# Nanobody substitutions against a DUF5615 protein

The target is a DUF5615 domain-containing protein from Betaproteobacteria.

Target sequence: MTYKFLIDECLWPGLVRLARDAGYPESTCVRDRGWSGTPDYRLIRHALAEDFTLVTHNAVDFRGPLGGPLGGLHTKEPIHAGLVCLVCLVSDLPMTPARQLDLFGLALQELATLPDLINQALEVIEDAAGGVTIERYAIPQ

Starting nanobody, numbered sequentially along the chain: QLQLVESGGGLVQAGGSMRLSCAASRNIILFDVGWHRQAPGKQRELVAKIFASRITYADSVKGRFTISRDNTKNTVYLQMNSLKVEDTAVYYCAAGYISRSEDYWGQGTQVTVSS

Computed backbone of the complex, before any changes:
């Protein structure tokens, strides 16, 4: 039970500190690894090579559209260390750092109850009314 | 296993201030940590809780009480200002995960507000 999180470029790099303080000291972000601007099909190869659990708020390229059929890069890999999606539907504005901390914190609470996230996605979804749901499912199915 | 120890309670005059501390036996950064109180003959009620950037207060204490956390000391604080006689209670620190039913509780600390 040793998660290594990779915080995607679309998220605030400060989430790395929360992951490390929560007991996952090998966690890092795309920026700190020098992978800024790396296309998603190459980023997943970095994640696979080092067994990173990817954390993103823009998961379409990795698992397909929200509410639609599964697709994307994680569905094409026989083994991966998992995908964490932080989804905020409250407004069209980007998530603030404080909101990202709240959603990632909830993700970390759920992940602490699991041995790993191998071949799974965990979604933390804040709906338009501000209610939060957590969904976990296999990818590929 | 998580152990919680409250301190800082005692006797205080109405209108006064008091600060409670809740020391945890280990890292509590992922816990939903809060203060509850139970007055004689009443049910235990939530006073305040803190998780990540989110803080919640009971209506009866808003503007008078402040919850805060020092993760380097594994400690949560409750600053109580403008105390009223009706704030008299045993104050308990509690911690848990939102997704679990198991909560950890301290032994409580008595706060008595005299008129």
């Amino acid at each position: 039970m040793t998660y290594k999180f990779l915080i995607d470029e679309c998220l605030w790099p400060g989430l790395v500190r929360l992951a490390r303080d929560a007991g996952y000291p090998e966690s890092t972000c795309v920026r700190d690894r020098g992978w800024s601007g790396t296309p998603d099909y190459r980023l997943i190869r970095h994640a696979l090579a080092e067994d990173f659990t990817l954390v993103t708020h823009n998961a379409v390229d990795f698992r397909g559209p929200l509410g639609g059929p599964l697709g994307g890069l994680h569905t094409k890999e026989p083994i991966h260390a998992g995908l964490v999606c932080l989804v905020c539907l409250v407004s069209d504005l980007p998530m603030t750092p404080a909101r990202q901390l709240d959603l990632f914190g909830l993700a970390l609470q759920e992940l602490a109850t699991l041995p790993d996230l191998i071949n799974q996605a965990l979604e933390v979804i804040e709906d338009a009314a501000g209610g939060v749901t957590i969904e976990r499912y296999a990818i590929p199915q | 296993q998580l152990q919680l120890v409250e301190s800082g309670g005692g006797l205080v005059q109405a209108g006064g201030s008091m600060r409670l501390s809740c020391a945890a036996s280990r890292n509590i950064i992922l816990f939903d940590v809060g203060w509850h109180r139970q007055a004689p003959g009443k049910q235990r009620e939530l006073v305040a809780k803190i998780f990540a950037s989110r803080i919640t207060y009971a209506d009866s204490v808003k503007g008078r009480f402040t919850i805060s956390r020092d993760n380097t000391k594994n400690t949560v604080y409750l600053q109580m200002n403008s105390l009223k006689v009706e704030d008299t209670a045993v104050y308990y620190c509690a911690a848990g995960y939102i997704s679990r039913s198991e909560d950890y509780w301290g032994q409580g600390t008595q706060v008595t507000v005299s008129s």

All structures and binding outcomes here are computed predictions, not measurements.

## CDR2 and CDR3

Step 1. Binder Ala52 rests against target Asp102, and binder Ser99 grazes target Glu110. What does p.Ala52Leu + p.Ser99Thr do?

Prediction: The variant is predicted to bind far better and becomes the incumbent, the design on which new substitutions are made. Leu52 reaches target Leu18 and Leu101, Thr99 makes only light contacts, and binder Ile98 gains target Leu106. Burying leucine among leucines plausibly helps, though neither substitution is tested alone.

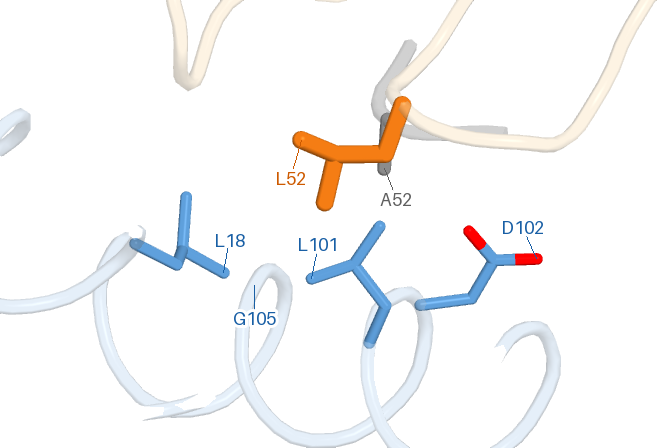
p.Ala52Leu, old side chain gray and new orange, with target Leu18, Leu101, Asp102 and Gly105 in blue. These views use one predicted model apiece and draw its polar contacts as dashes; the discussion ignores those that don't recur across predictions.

Step 2. Binder Arg54 only brushes target Asp102. How does p.Arg54Tyr fare?

Prediction: It is predicted to bind far worse. Tyr54 hydrogen-bonds to target Arg99 and contacts target Asp102, but binder Ser53 and Ile98 lose hydrogen bonds to target Ala98 and Gln109, respectively. Accommodating the ring may shift both loops.

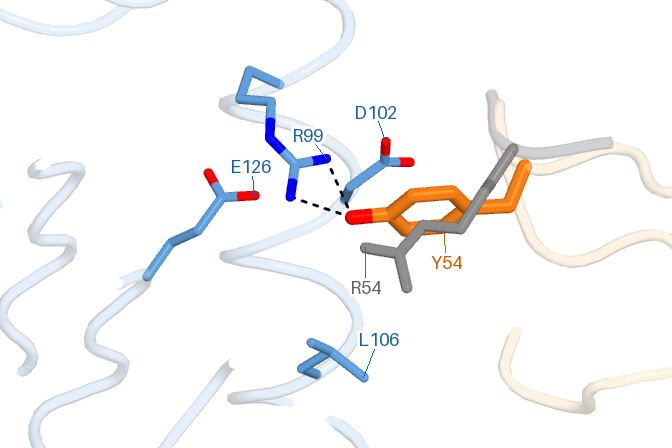
p.Arg54Tyr with target Arg99, Asp102, Leu106 and Glu126.

Step 3. Binder Ile98 contacts target Leu106 and forms a backbone hydrogen bond with target Gln109, while binder Arg100 touches target Thr113. What follows from p.Ile98Asp + p.Arg100Asn?

Prediction: Far worse binding is expected. Asp98 merely skims Gln109 and Asn100 has no lasting contact, although binder Tyr97 gains a backbone bond to Gln109. Placing a charge near Leu106 and shortening residue 100 could both be costly.

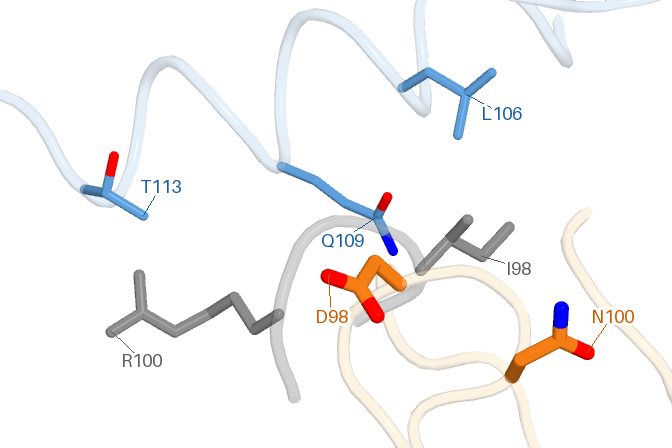
p.Ile98Asp + p.Arg100Asn with target Leu106, Gln109 and Thr113.

Step 4. Binder Ser53 hydrogen-bonds to target Asp102 and the target Ala98 backbone, and binder Ile98 engages target Leu106 and Gln109. What about p.Ser53Tyr + p.Ile98Gln?

Prediction: This pair is predicted to bind worse. Gln98 preserves isoleucine's contacts, whereas Tyr53 trades serine's hydrogen bonds for contact with target Leu101. That trade is a plausible cause, but it is not isolated.

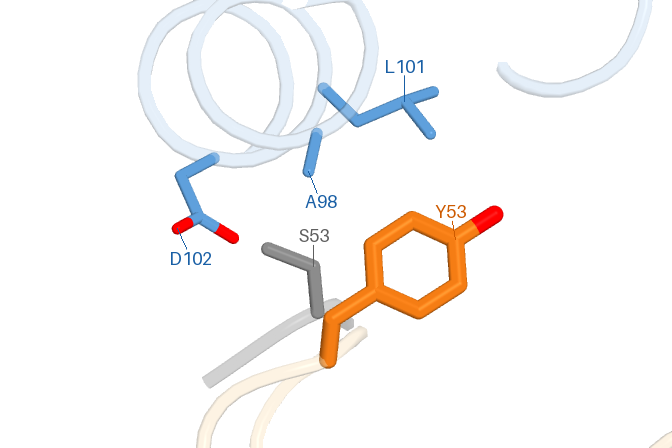
p.Ser53Tyr with target Ala98, Leu101 and Asp102.

Step 5. Binder Leu52 sits against target Leu18 and Leu101, and binder Ile98 against target Leu106 and Gln109. How does p.Leu52Ala + p.Ile98Pro compare?

Prediction: Modelled binding is far worse, with no reliable placement on the target. Alanine may give up hydrophobic packing, while proline restricts the backbone and lacks an amide hydrogen to donate.

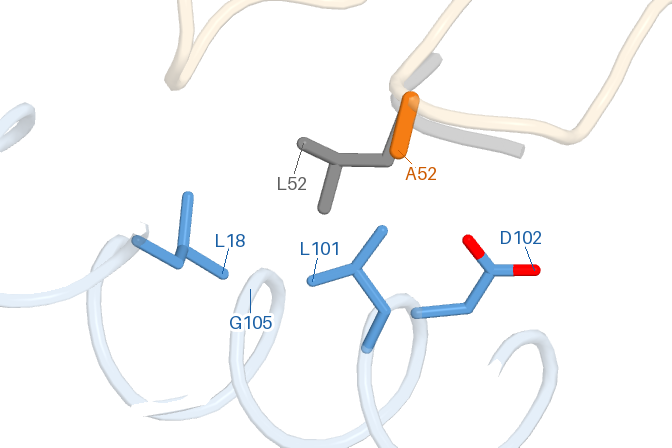
p.Leu52Ala overlaid on the incumbent's pose, with target Leu18, Leu101, Asp102 and Gly105.

## Around binder positions 52 and 97

Step 6. Binder Leu52 meets target Leu18 and Leu101, and binder Tyr97 lies against target Gln109. What is the effect of p.Leu52Ile + p.Tyr97Leu?

Prediction: The design is predicted to bind worse. Ile52 keeps both leucines and adds target Gly105, Leu97 retains Gln109, and binder Thr99 gains hydrogen bonds to Gln109. These contacts do not explain the decline.

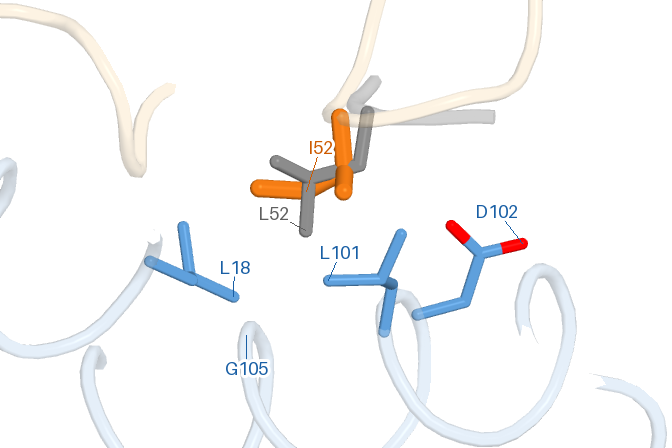
p.Leu52Ile with target Leu18, Leu101, Asp102 and Gly105.

Step 7. With binder Tyr97 resting on target Gln109, what does p.Tyr97Val do alone?

Prediction: It is predicted to bind worse than the incumbent. Val97 still touches Gln109, but probably covers less surface than the broad aromatic ring.

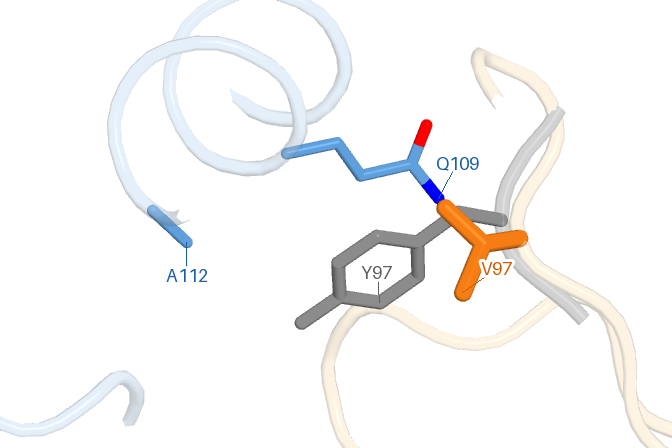
p.Tyr97Val with target Gln109 and Ala112.

Step 8. Binder Tyr97 contacts target Gln109, and binder Thr99 grazes target Gln109, Glu110 and Ile134. How does p.Tyr97Gln + p.Thr99Ser fare?

Prediction: Worse binding is predicted. Gln97 keeps the Gln109 contact, while Ser99 no longer reaches Ile134. This fits a preference for the ring at 97, although threonine's lost methyl group may also matter.

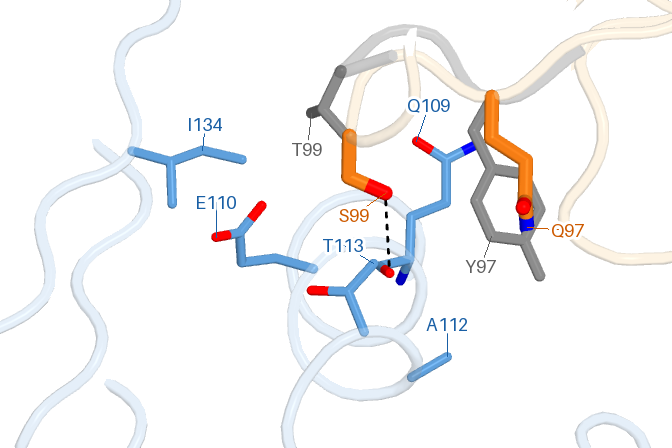
p.Tyr97Gln + p.Thr99Ser with target Gln109, Glu110, Ala112, Thr113 and Ile134.

Step 9. Binder Leu52 touches target Leu18 and Leu101, and binder Ser53 hydrogen-bonds to target Ala98 and Asp102. What happens with p.Leu52Trp + p.Ser53Lys?

Prediction: The variant is predicted to bind far worse, and its position on the target is uncertain. The larger side chains may not fit where CDR2 approaches the target helix.

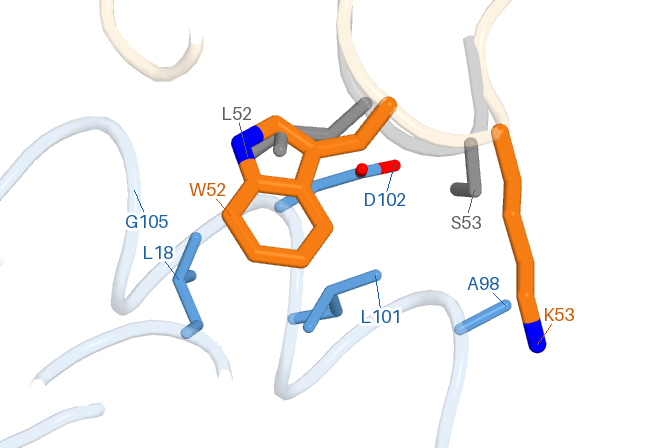
p.Leu52Trp + p.Ser53Lys overlaid on the incumbent's pose, with target Leu18, Ala98, Leu101, Asp102 and Gly105.

## CDR1 and binder position 51

Step 10. Binder Leu30 nestles against target Ala22 and Leu108, its backbone hydrogen-bonded to target Gln109. What does p.Leu30Asp do?

Prediction: Computed binding is far worse, and no dependable bound arrangement emerges. Burying a carboxylate against these nonpolar residues would probably strip away its water without compensation.

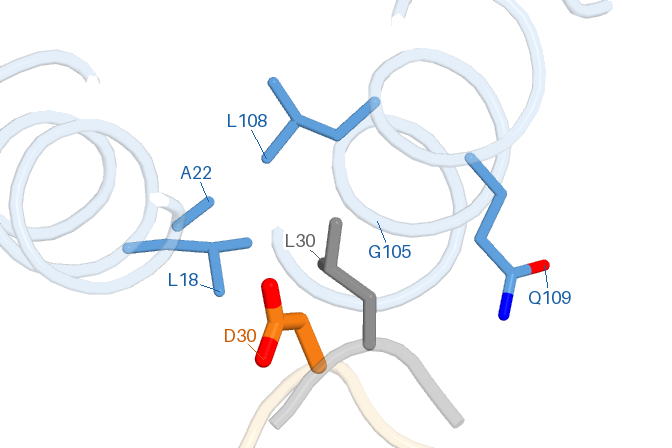
p.Leu30Asp with target Leu18, Ala22, Gly105, Leu108 and Gln109.

Step 11. Binder Leu30 engages target Ala22, Leu108 and Gln109, the last also brushed by binder Phe31. How does p.Leu30Ile + p.Phe31Ile compare?

Prediction: The pair is predicted to bind worse. Ile30 keeps Leu108 and the backbone bond but shifts its packing from Ala22 to Gln109, which Ile31 grazes. Binder Ser53 loses its hold on target Ala98, suggesting a disturbance that spreads to CDR2.

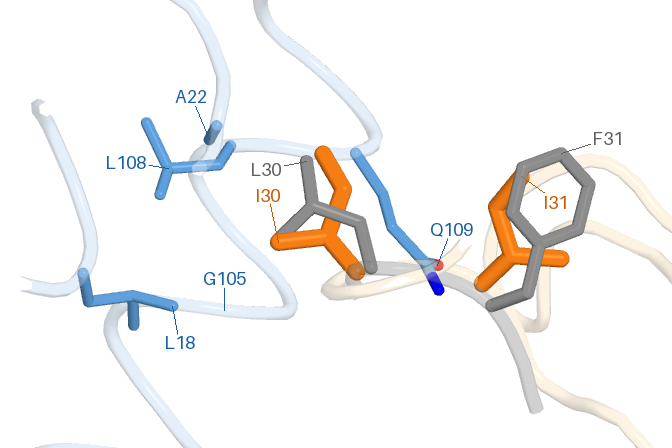
p.Leu30Ile + p.Phe31Ile with target Leu18, Ala22, Gly105, Leu108 and Gln109.

Step 12. Binder Ile29 contacts target Leu18, Asp21 and Ala22, while binder Phe51 covers target Gly105, Leu106 and Gln109. What about p.Ile29Tyr + p.Phe51Trp?

Prediction: Far worse binding is expected, and the modelled complex is too uncertain to assign contacts. Enlarging two already packed side chains may crowd the interface.

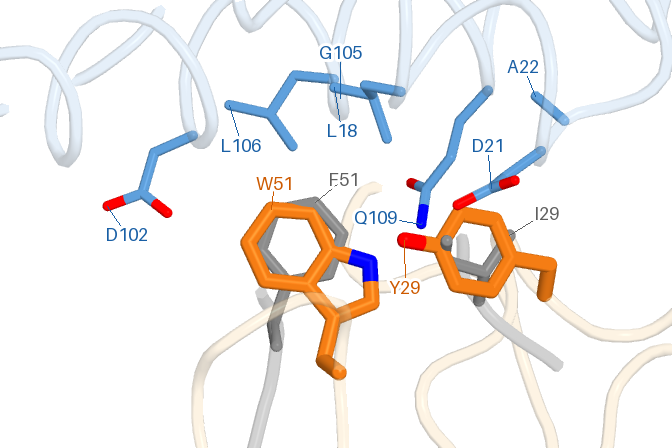
p.Ile29Tyr + p.Phe51Trp with target Leu18, Asp21, Ala22, Gly105, Leu106 and Gln109.

Step 13. Binder Leu30 meets target Ala22, Leu108 and Gln109, and binder Phe31 skims that same glutamine. What follows from p.Leu30Ile + p.Phe31Ser?

Prediction: This design is predicted to bind better and becomes the incumbent. Ile30 makes the same contacts as in step 11, Ser31 grazes Gln109, and binder Thr99 gains a backbone bond to Gln109. Only residue 31 separates the two variants, so alongside Ile30, serine outperforms isoleucine there, perhaps by giving the loops room to settle.

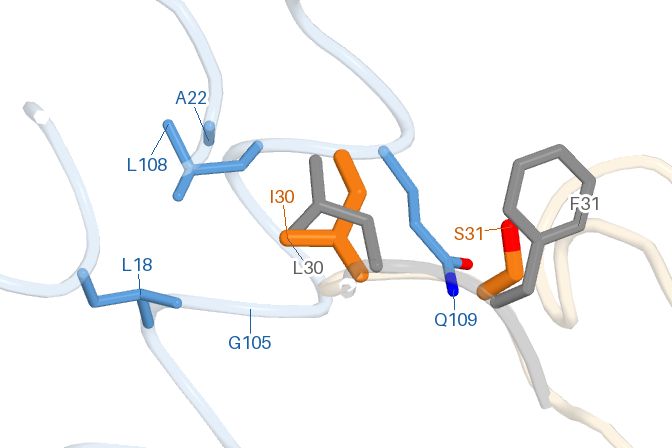
p.Leu30Ile + p.Phe31Ser with target Leu18, Ala22, Gly105, Leu108 and Gln109.

Step 14. Binder Phe51 now spans target Asp102, Gly105, Leu106 and Gln109. What does p.Phe51Trp do alone?

Prediction: It is predicted to bind worse. Trp51 keeps all but Gln109, while binder Ser53 loses its hydrogen bonds to Asp102 and its packing against target Ala98. The bigger ring probably displaces its neighbour.

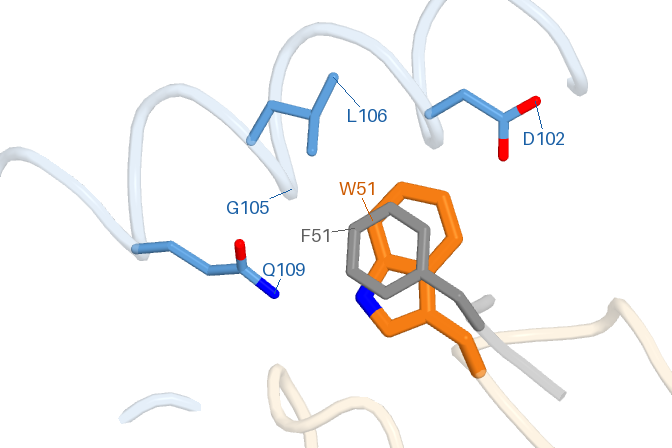
p.Phe51Trp with target Asp102, Gly105, Leu106 and Gln109.

## CDR3 and CDR1

Step 15. Binder Asp103 makes no persistent contact with the target. How does p.Asp103Tyr fare?

Prediction: Better binding is predicted, so the substitution joins the incumbent. Tyr103 has no stable target partner either, and the contacts leave the gain unexplained.

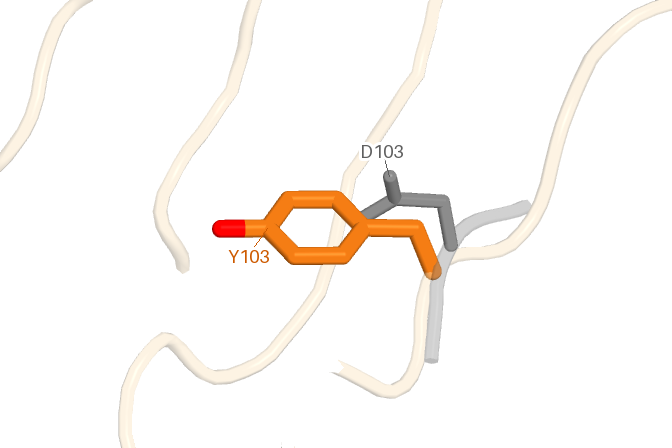
p.Asp103Tyr, with no target residue near enough to draw.

Step 16. Binder Ile30 engages target Leu108 and Gln109, and binder Tyr97 rests on target Gln109 and Ala112. What is the effect of p.Ile30Ser + p.Tyr97Thr?

Prediction: The variant is predicted to bind far worse and cannot be placed with confidence. Small polar side chains probably sacrifice packing at both sites, though their effects cannot be separated.

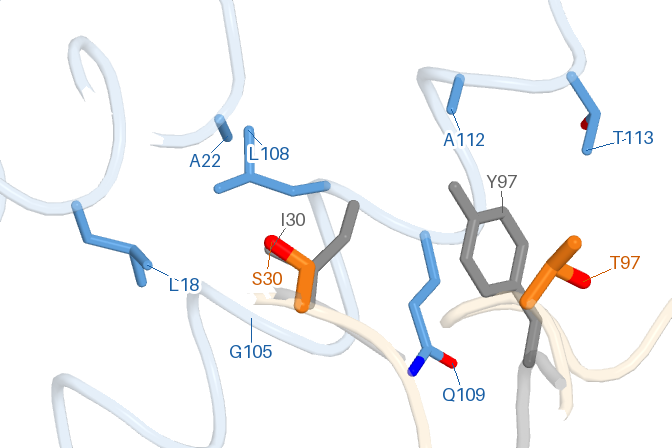
p.Ile30Ser + p.Tyr97Thr overlaid on the incumbent's pose, with target residues including Leu108, Gln109 and Ala112.

## The whole interface

The best design is the incumbent from step 15, carrying p.Leu30Ile + p.Phe31Ser + p.Ala52Leu + p.Ser99Thr + p.Asp103Tyr. It is predicted to bind far better than the start, with a confidently modelled interface.

Final sequence: QLQLVESGGGLVQAGGSMRLSCAASRNIIISDVGWHRQAPGKQRELVAKIFLSRITYADSVKGRFTISRDNTKNTVYLQMNSLKVEDTAVYYCAAGYITRSEYYWGQGTQVTVSS

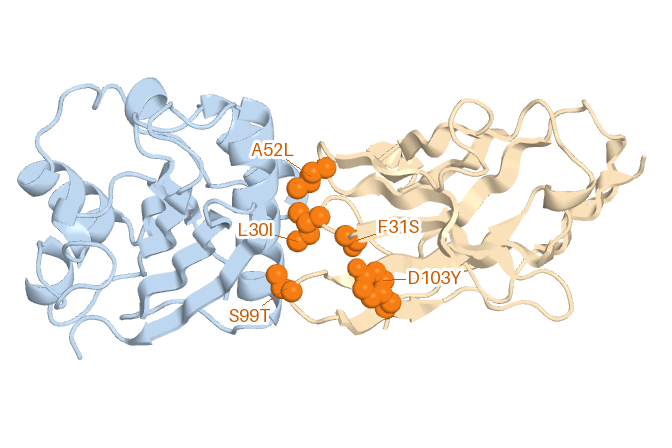
The final complex, target pale blue and binder pale orange, with side chains that differ from the start as orange spheres.

The predictions favor medium-sized hydrophobic side chains against the target's helices. Binder Ile29 and Leu52 cover target Leu18, binder Ile30 meets target Leu108, and binder Ile98 meets target Leu106. Rings suit two binder positions: phenylalanine at 51, over target Gly105, and tyrosine at 97, over target Gln109 and Ala112.

Polar contacts complete the modelled interface. The binder's small Ser53 hydrogen-bonds to target Asp102, and the binder backbone at 30, 98 and 99 bonds to target Gln109. Binder Arg100 forms a salt bridge with target Glu110 and a hydrogen bond with target Thr113. Binder Ser31, alongside Ile30, and Tyr103 are favored despite little or no direct contact.

On the binder, the predictions argue against aspartate at 30, tryptophan at 51, tyrosine at 54 and smaller replacements for Tyr97. From paired substitutions only, they also disfavor extra bulk at 29, 52 and 53, and aspartate or proline at 98.